The target is an N-acetyltransferase from Microbacteriaceae, or possibly one domain of it: MSTMIRNEPGQNRYTIALDDQVAGFADYRLEGSRIVFTRTEVDPRRRKAGLAGALVEYALDDVRTSSALTVVPQCTFVAHFIDAHPDYQELVDRG

The starting binder is an antibody Fv: VH: EVQLEESGGGLVTPGGSLRLSCAASGYTIKDDWMSWVRQTPEKRLEWVAFISFDGSDTSYPDTVKGRFTISRDDAKNTLYLQMSSLQSEDTAMYYCTRFGGKGYDYWGRGTTLTVSS VL: QAVVTQESALTTSPGETVTLTCRSSTGAITEDDDVNWVQEKPDHLFTGLIGADNERIAGVPVRFSGSLIGGKAALTITGAQTEDEAIYFCALEIDEHTVFGGGTKLTVL

The two are predicted to dock like this:
């Protein structure tokens, strides 16, 4: 089983695919220098496979390395993820 | 208020075809995973179709695979179930439901399919 | 072909605590399993009660709770009320299939 996570900027979302089938997404909205994560959803048949955590981890790493954007965790999953992984708090504190 | 409203049920002879529709209101089905579940005359619940949020992944139990096709039209906020080669065992009340992160949380009131000669 | 088994019927009284169980033929139900609980009331009214991680679905009374007990999924109604008389189904996700139990008819006398 191959996993692929990508930013889809034309749709304002990160996606996670398993064997080329998209199985989840993390939606965002760009507001000036901020990226607002609004919704995280994964395939309910695979909730226990860690897809949401992998997806959000990739998205936050991508924001960290590929932009100067400040993260706004409006989505409760992303907010809880940052609480559980405090190294990502720096992205909330940017700018 | 969220409502899922099924329609298109009826009486069909064995071997016939029928399409069920599920119109959503008060809620947008875009980006949700959806299912059809039926309740048999014996009061058993059976899952019969699943569709992913973008329509790219569908699945069915062996009992209906090859005969039923789930689809979605997000612009019309509507879920469909195309049924063919209908058998008496397909007689049931058919429900559309959201199967998402909170499980089977939104249910319609159902539409009845009777397959009888 | 997994089989999900529930009590066929249970009787309780208003104010009592009652627990319904759900067992899988594939083995013990653990925190790694997805369990759903659904209520059916007369006139084909289905309502989701408990979803993923035993979380109560929005709008469901707090007297309904989900748990794991001895390798089974459990739905507990603490302080049963007469309107809780209904049929309760559990559902498990097994190999990307939903498998429903046969349902428990709860009578509140």
């Amino acid at each position: 089983m191959s996993t692929m996570i990508r930013n889809e900027p034309g749709q304002n979302r990160y996606t996670i695919a398993l064997d080329d089938q998209v199985a989840g997404f993390a939606d965002y909205r760009l507001e000036g220098s901020r990226i607002v994560f609004t919704r995280t959803e994964v395939d309910p048949r695979r909730r226990k496979a860690g897809l949401a955590g992998a997806l959000v981890e990739y998205a936050l790493d991508d924001v960290r390395t590929s932009s100067a954007l400040t993260v706004v965790p409006q989505c409760t999953f992303v907010a809880h993820f940052i609480d559980a992984h405090p190294d990502y708090q720096e992205l909330v504190d940017r700018g | 208020e969220v409502q899922l409203e099924e329609s298109g049920g009826g009486l069909v002879t064995p071997g016939g075809s029928l399409r069920l529709s599920c119109a959503a209101s008060g809620y947008t089905i875009k980006d949700d995973w959806m299912s059809w579940v039926r309740q048999t005359p014996e009061k058993r619940l059976e899952w019969v179709a699943f569709i992913s949020f973008d329509g790219s992944d569908t699945s069915y139990p062996d009992t209906v695979k090859g005969r039923f096709t789930i689809s979605r039209d997000d612009a019309k906020n509507t879920l469909y179930l195309q049924m063919s080669s209908l058998q008496s065992e397909d007689t049931a009340m058919y429900y559309c439901t959201r199967f998402g992160g909170k499980g089977y949380d939104y249910w319609g009131r159902g539409t009845t399919l009777t397959v009888s000669s | 072909q997994a089989v999900v088994t529930q009590e066929s019927a249970l009787t309780t009284s208003p104010g009592e605590t009652v627990t319904l169980t759900c067992r899988s033929s594939t083995g013990a139900i653990t925190e790694d399993d997805d369990v759903n609980w659904v209520q059916e009331k007369p006139d084909h009214l289905f309502t989701g009660l408990i979803g993923a991680d035993n979380e109560r679905i929005a709008g469901v009374p707090v007297r309904f709770s989900g748990s794991l007990i001895g390798g089974k999924a459990a739905l507990t109604i603490t302080g049963a009320q007469t309107e809780d008389e209904a049929i309760y189904f559990c559902a498990l996700e097994i190999d990307e299939h939903t498998v429903f139990g046969g349902g428990t008819k709860l009578t509140v006398l």

The site spans target strands carrying R13, V22, F25 and R39, and continues through P44 into a basic run, R45, R46, R47 and K48. The antibody meets it with aromatic and acidic side chains. Antibody residues, numbered sequentially along each chain, are labelled heavy-chain or light-chain; unlabelled residues are the target's. Every structure and binding effect here is computed, and none is measured. Each mutant is compared with the parent sequence, the best design so far.

We begin with heavy-chain K30S and light-chain D53E, I57A and E96I. In the parent sequence, heavy-chain K30 sits near the like-charged R13, light-chain D53 pairs with K48, light-chain I57 has no steady contact, and light-chain E96 forms salt bridges with R45 and R46. The mutant is predicted to bind more weakly. Light-chain I96 only rests against R45, light-chain E53 hardly reaches K48, and light-chain D34 loses its bridge to R47. These losses probably outweigh any relief near R13.

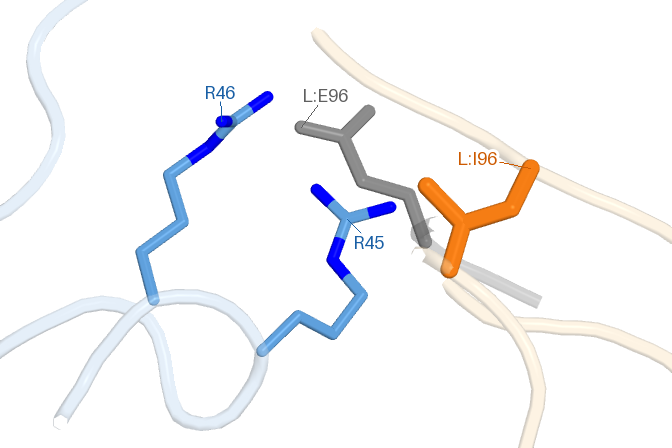
Light-chain E96I beside target R45 and R46, with the old side chain gray, the new one orange and target residues blue. Here and below, any dashes link polar atoms that lie close in one sampled model; only those that persist from model to model count as bonds in the text.

Now take heavy-chain W33F with light-chain D32G. The CDR-H1 tryptophan lies against F25 and E41 through P44, while the CDR-L1 aspartate only grazes K48. Predicted binding is improved, and this becomes the parent sequence. The phenylalanine gives up F25 but keeps the rest. Heavy-chain D57 gains a bridge to R46 and light-chain D33 one to K48, while light-chain D53 and E96 lose theirs to K48 and R45, respectively. Either change could be helping the loops settle.

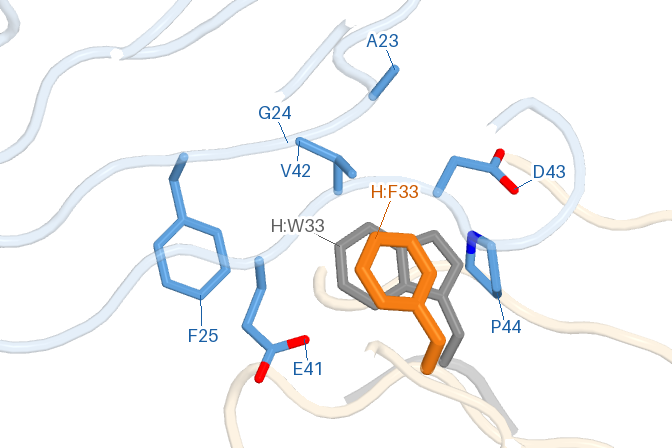
Heavy-chain W33F with target F25 and E41 through P44.

Heavy-chain F99W enlarges a CDR-H3 ring that rests on P44. The calculation disfavors it. The tryptophan touches both P44 and R47, but light-chain A52 loses contact with R47, so the larger ring may be crowding a neighbor.

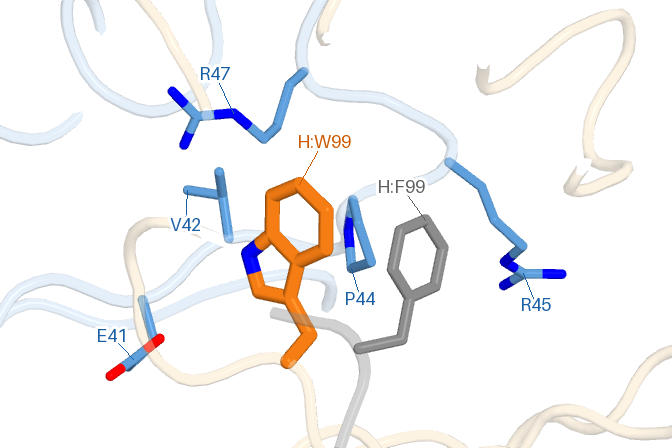
Heavy-chain F99W with target P44 and R47.

The next mutant pairs heavy-chain F99W, over P44, with heavy-chain S56R, at a CDR-H2 serine that makes a backbone hydrogen bond to Q21. It is predicted to bind worse. The arginine scarcely touches Q21, and light-chain A52 again leaves R47. Since the tryptophan is disfavored alone, we learn little about the arginine.

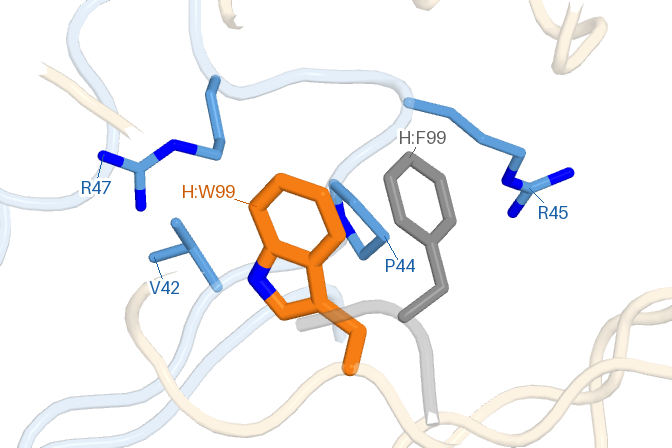
Heavy-chain F99W with target V42, P44, R45 and R47.

Consider heavy-chain F53L with light-chain D33S, D34F and A52Y. The heavy-chain phenylalanine covers V22 and F25, the light-chain aspartates pair with K48 and R47, and the alanine touches R47. Predicted binding is greatly reduced. The leucine keeps only F25 and both salt bridges vanish, although the tyrosine hydrogen-bonds to R47. Less hydrophobic cover and fewer charge partners could both contribute.

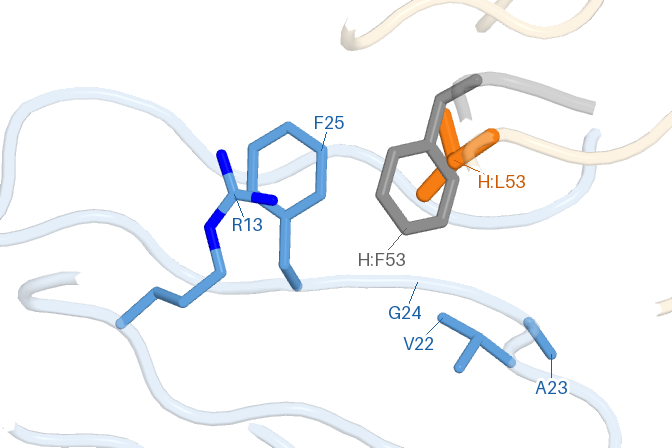
Heavy-chain F53L with target V22 and F25.

Heavy-chain D54M replaces a CDR-H2 aspartate that just brushes V22. This change is computed to be unfavorable. Methionine does pack against V22, but heavy-chain D57 leaves Q21, and heavy-chain S56 trades its backbone bond to Q21 for another hydrogen bond. The added contact seems to unsettle the loop.

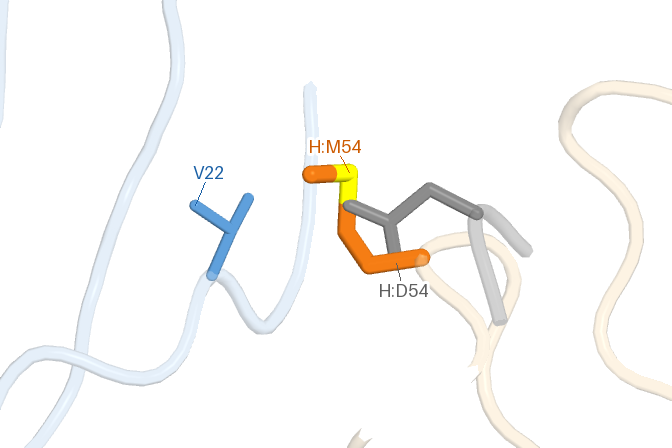
Heavy-chain D54M beside target V22.

Next come heavy-chain F99L, at the ring on P44, and light-chain E96K, at the CDR-L3 glutamate that lies along R45 and bridges to R46. The pair is predicted to bind much more weakly. The leucine touches P44 and R45, but heavy-chain F50 loses P44. The lysine makes a backbone hydrogen bond to R45 while bringing positive charge close to R46, and that repulsion is a likely cost.

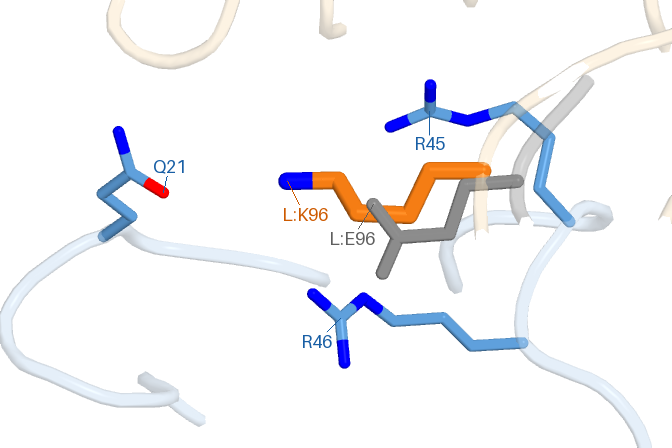
Light-chain E96K with target R45 and R46.

Heavy-chain D31W alters a CDR-H1 aspartate that bridges to R13, touches F25, makes a backbone hydrogen bond to R39 and sits near the like-charged D27. It is strongly disfavored by the calculation. Tryptophan lies against R13 and F25 but keeps neither polar link, suggesting that bulk cannot replace them.

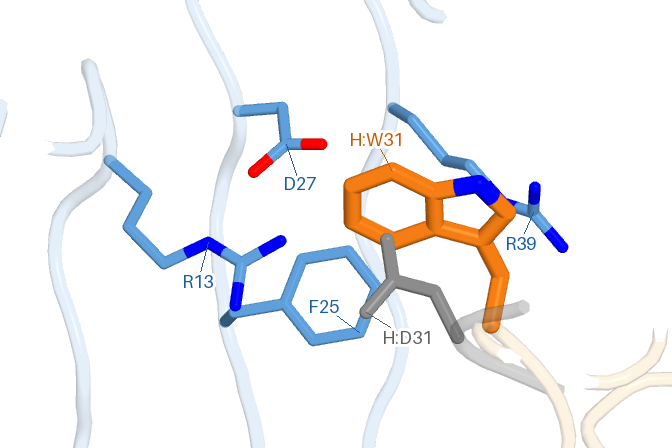
Heavy-chain D31W among target R13, F25, D27 and R39.

Another mutant combines heavy-chain F33S, at the ring spanning E41 through P44, with light-chain D34E, at a partner of R47. This one is predicted to bind far worse. The glutamate preserves the salt bridge, whereas the serine barely reaches P44. The missing ring is the likelier cause, though neither change is tested alone.

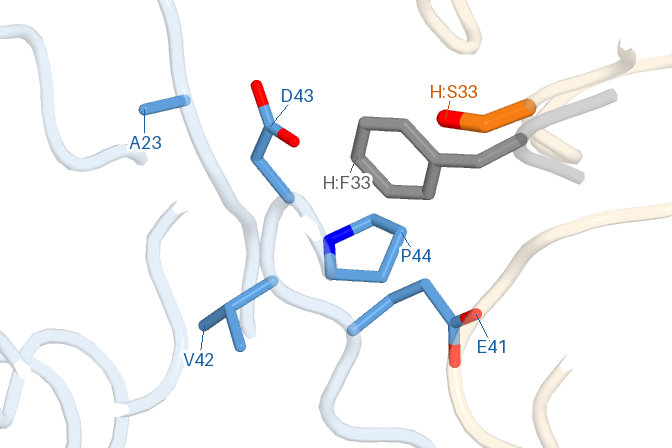
Heavy-chain F33S with target E41 through P44.

In CDR-H2, heavy-chain S59Y replaces a serine that hydrogen-bonds to R45. Predicted binding is reduced. The tyrosine leans on R45 without that bond, so a small, well-placed hydroxyl appears to suit this arginine better.

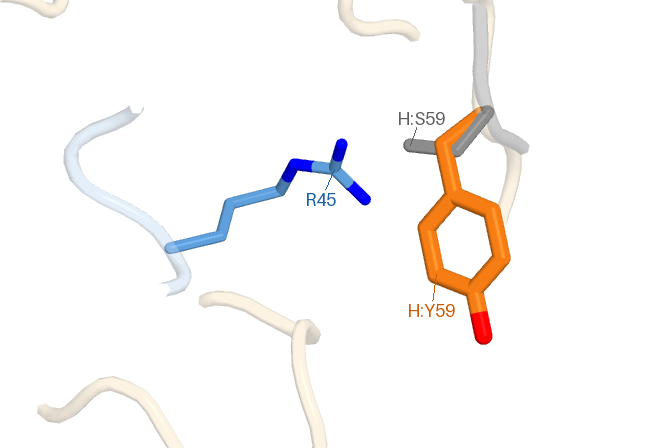
Heavy-chain S59Y beside target R45.

Now we have heavy-chain F33M, F53L and D57G with light-chain E96F. The two original rings cover E41 through P44 and the V22 and F25 patch; the aspartate bridges to R45 and R46, and the glutamate to R46. The combination is computed to be highly unfavorable. No reliable bound arrangement emerges, so we cannot describe new contacts, but removing rings and acids together plausibly leaves too little to position the antibody.

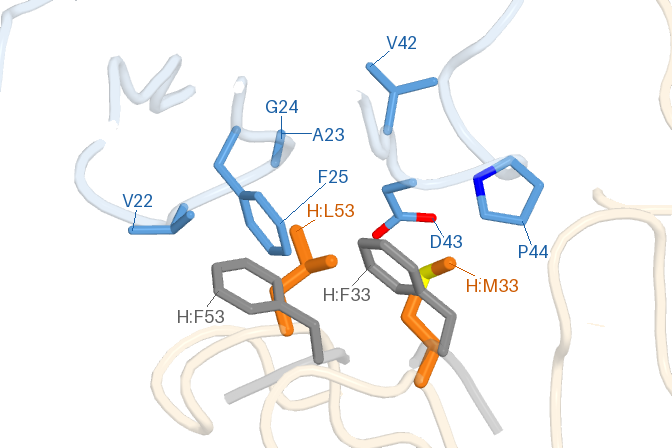
Heavy-chain F33M and F53L with target V22, F25 and V42 through P44.

Heavy-chain S56R and G101E come next, with light-chain D34N and I57V. The serine makes its backbone bond to Q21, the CDR-H3 glycine grazes E41 and R47, the aspartate bridges to R47, and the isoleucine has no steady contact. This mutant is predicted to bind more tightly, and all four changes enter the parent sequence. Heavy-chain E101 bridges to R47 and makes a backbone hydrogen bond to E41, while heavy-chain R56 keeps the Q21 bond. Light-chain N34 hydrogen-bonds to the P44 backbone, and light-chain E55 to H80. The richer polar network may explain the gain, but no single change can claim it.

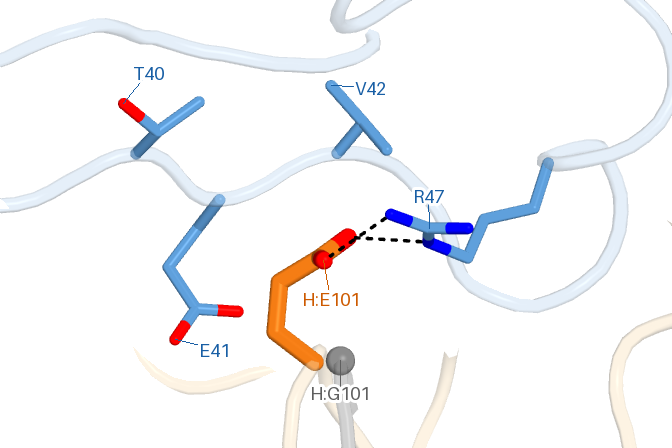
Heavy-chain G101E with target E41 and R47.

We turn to heavy-chain F50L, R56L, F99L and E101P. The original residues contact, in order, D43 through R45, Q21, P44, and both E41 and R47. Predicted binding is sharply reduced. Heavy-chain L50 keeps only R45, heavy-chain L56 loses Q21, and the proline makes neither of the glutamate's polar links. Proline lacks a backbone NH and restricts loop shape, which may compound the loss of two rings.

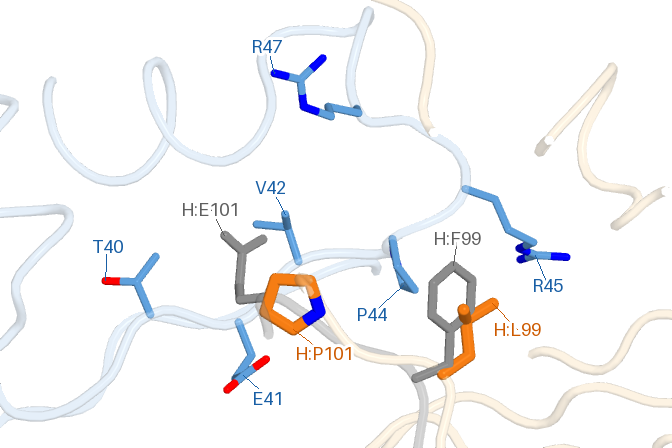
Heavy-chain E101P and F99L with target E41, P44, R45 and R47.

Take heavy-chain D31S and F99Y with light-chain D53G and E93M. The two aspartates bridge to R13 and R47, respectively, the phenylalanine rests on P44, and the glutamate skims P44 and R45. The mutant is disfavored by the calculation. The serine hydrogen-bonds to R13 and keeps the R39 backbone bond, the tyrosine stays on P44, and the methionine touches R45. Both salt bridges are gone, however, which is a plausible cost.

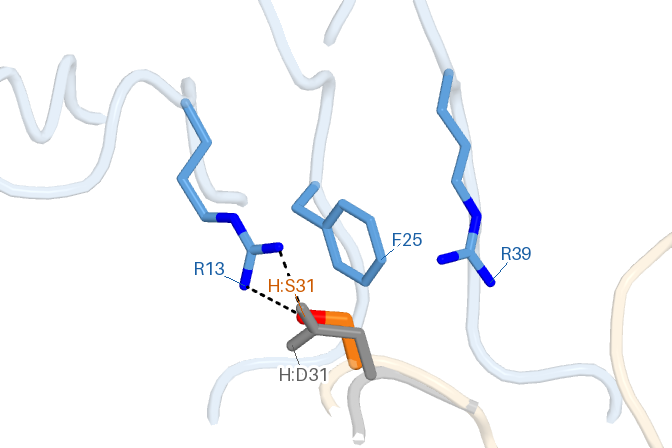
Heavy-chain D31S with target R13, F25 and R39.

Heavy-chain D32W joins light-chain D33W, E55H and E96S, replacing acids that engage R39, K48, H80 and R46, in that order. The result is predicted to bind more weakly. The tryptophans lie against R39 and K48, the histidine makes no steady contact, and the serine forms a backbone hydrogen bond to R45. These contacts apparently do not repay three lost salt bridges.

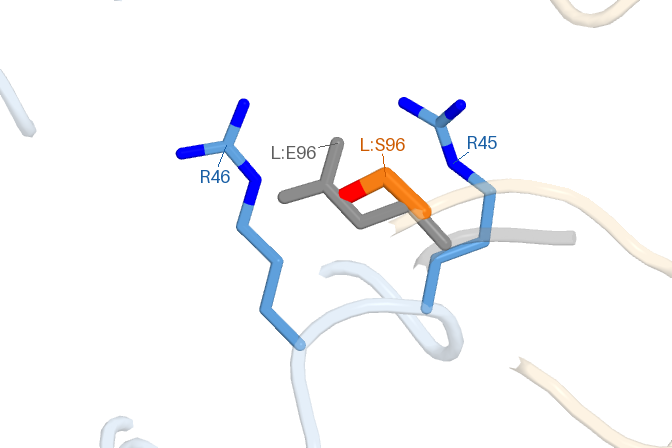
Light-chain E96S with target R45 and R46.

Heavy-chain E101Y replaces the glutamate that bridges to R47 and makes a backbone bond to E41. Predicted binding is essentially unchanged, and the parent sequence stays. Tyrosine keeps the backbone bond and packs against F77, while light-chain A52 leaves R47. Either the new packing offsets the lost bridge, or the backbone bond matters more than the side chain.

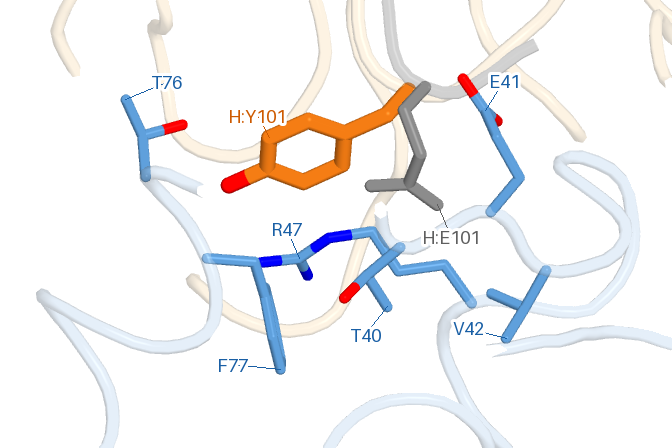
Heavy-chain E101Y with target E41, R47 and F77.

Heavy-chain K102D reverses the charge of a CDR-H3 residue that only brushes T76. The calculation favors it, and it is carried forward. The contacts do not explain why, since the aspartate merely sits near the like-charged E41. One possibility is that a more negative loop better suits this largely basic site.

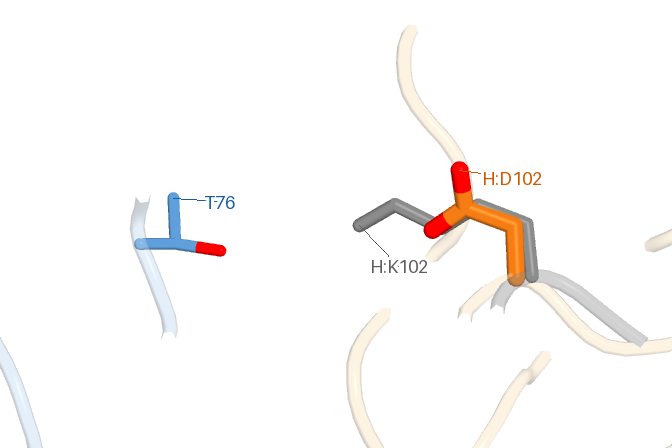
Heavy-chain K102D near target T76.

Now consider heavy-chain R56G, D57E and R98K with light-chain D53E. Heavy-chain R56 bonds to Q21, heavy-chain D57 bridges to R45 and R46, heavy-chain R98 sits near R39, and light-chain D53 bridges to R47. This mutant is predicted to bind worse. Both glutamates keep the salt bridges and the lysine has no steady contact, but the glycine loses the Q21 bond and light-chain D33 stops packing against K48. Those losses may be responsible.

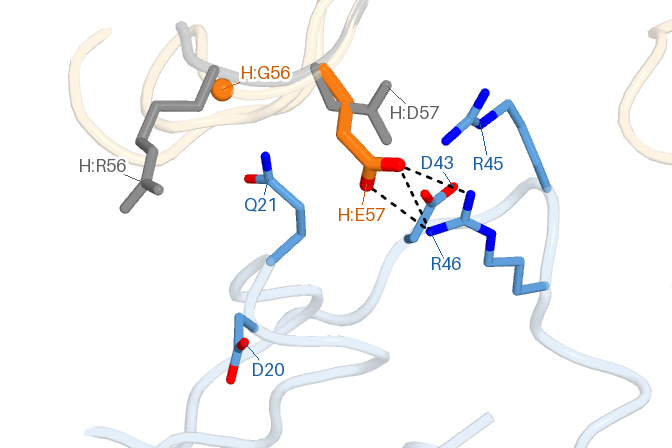
Heavy-chain D57E and R56G with target Q21, D43, R45 and R46.

The best design overall carries heavy-chain W33F, S56R, G101E and K102D with light-chain D32G, D34N and I57V. It is predicted to bind far more tightly than the start, with a confidently modelled interface.

Its sequence is: VH: EVQLEESGGGLVTPGGSLRLSCAASGYTIKDDFMSWVRQTPEKRLEWVAFISFDGRDTSYPDTVKGRFTISRDDAKNTLYLQMSSLQSEDTAMYYCTRFGEDGYDYWGRGTTLTVSS VL: QAVVTQESALTTSPGETVTLTCRSSTGAITEGDNVNWVQEKPDHLFTGLIGADNERVAGVPVRFSGSLIGGKAALTITGAQTEDEAIYFCALEIDEHTVFGGGTKLTVL

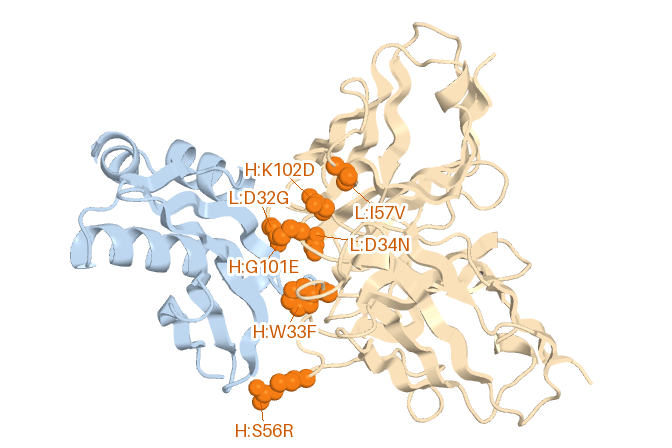
The final complex, with the target pale blue, the binder pale orange and side chains that differ from the start as orange spheres.

So what does this target want? The predictions favor an aromatic center: phenylalanines at heavy-chain 33, 50 and 99 around P44, and at heavy-chain 53 over V22 and F25. Around it they favor acids facing the target's bases: heavy-chain D31 at R13, heavy-chain D32 at R39, heavy-chain D57 and light-chain E96 at R45 and R46, light-chain D53 at R47, and light-chain D33 at K48. Much of this evidence comes from combined changes, so the pattern is firmer than any one assignment.

The predictions also favor serine at heavy-chain 59 and aspartate over lysine at heavy-chain 102. Heavy-chain 101 takes glutamate or tyrosine, both keeping a backbone bond to E41, and the best design uses light-chain N34 to reach the P44 backbone. The calculations argue against shrinking the central rings, stripping away acids or placing positive charge beside R46. They also disfavor extra bulk at heavy-chain 31, 54, 59 and 99, where a larger side chain gains one contact at the expense of others.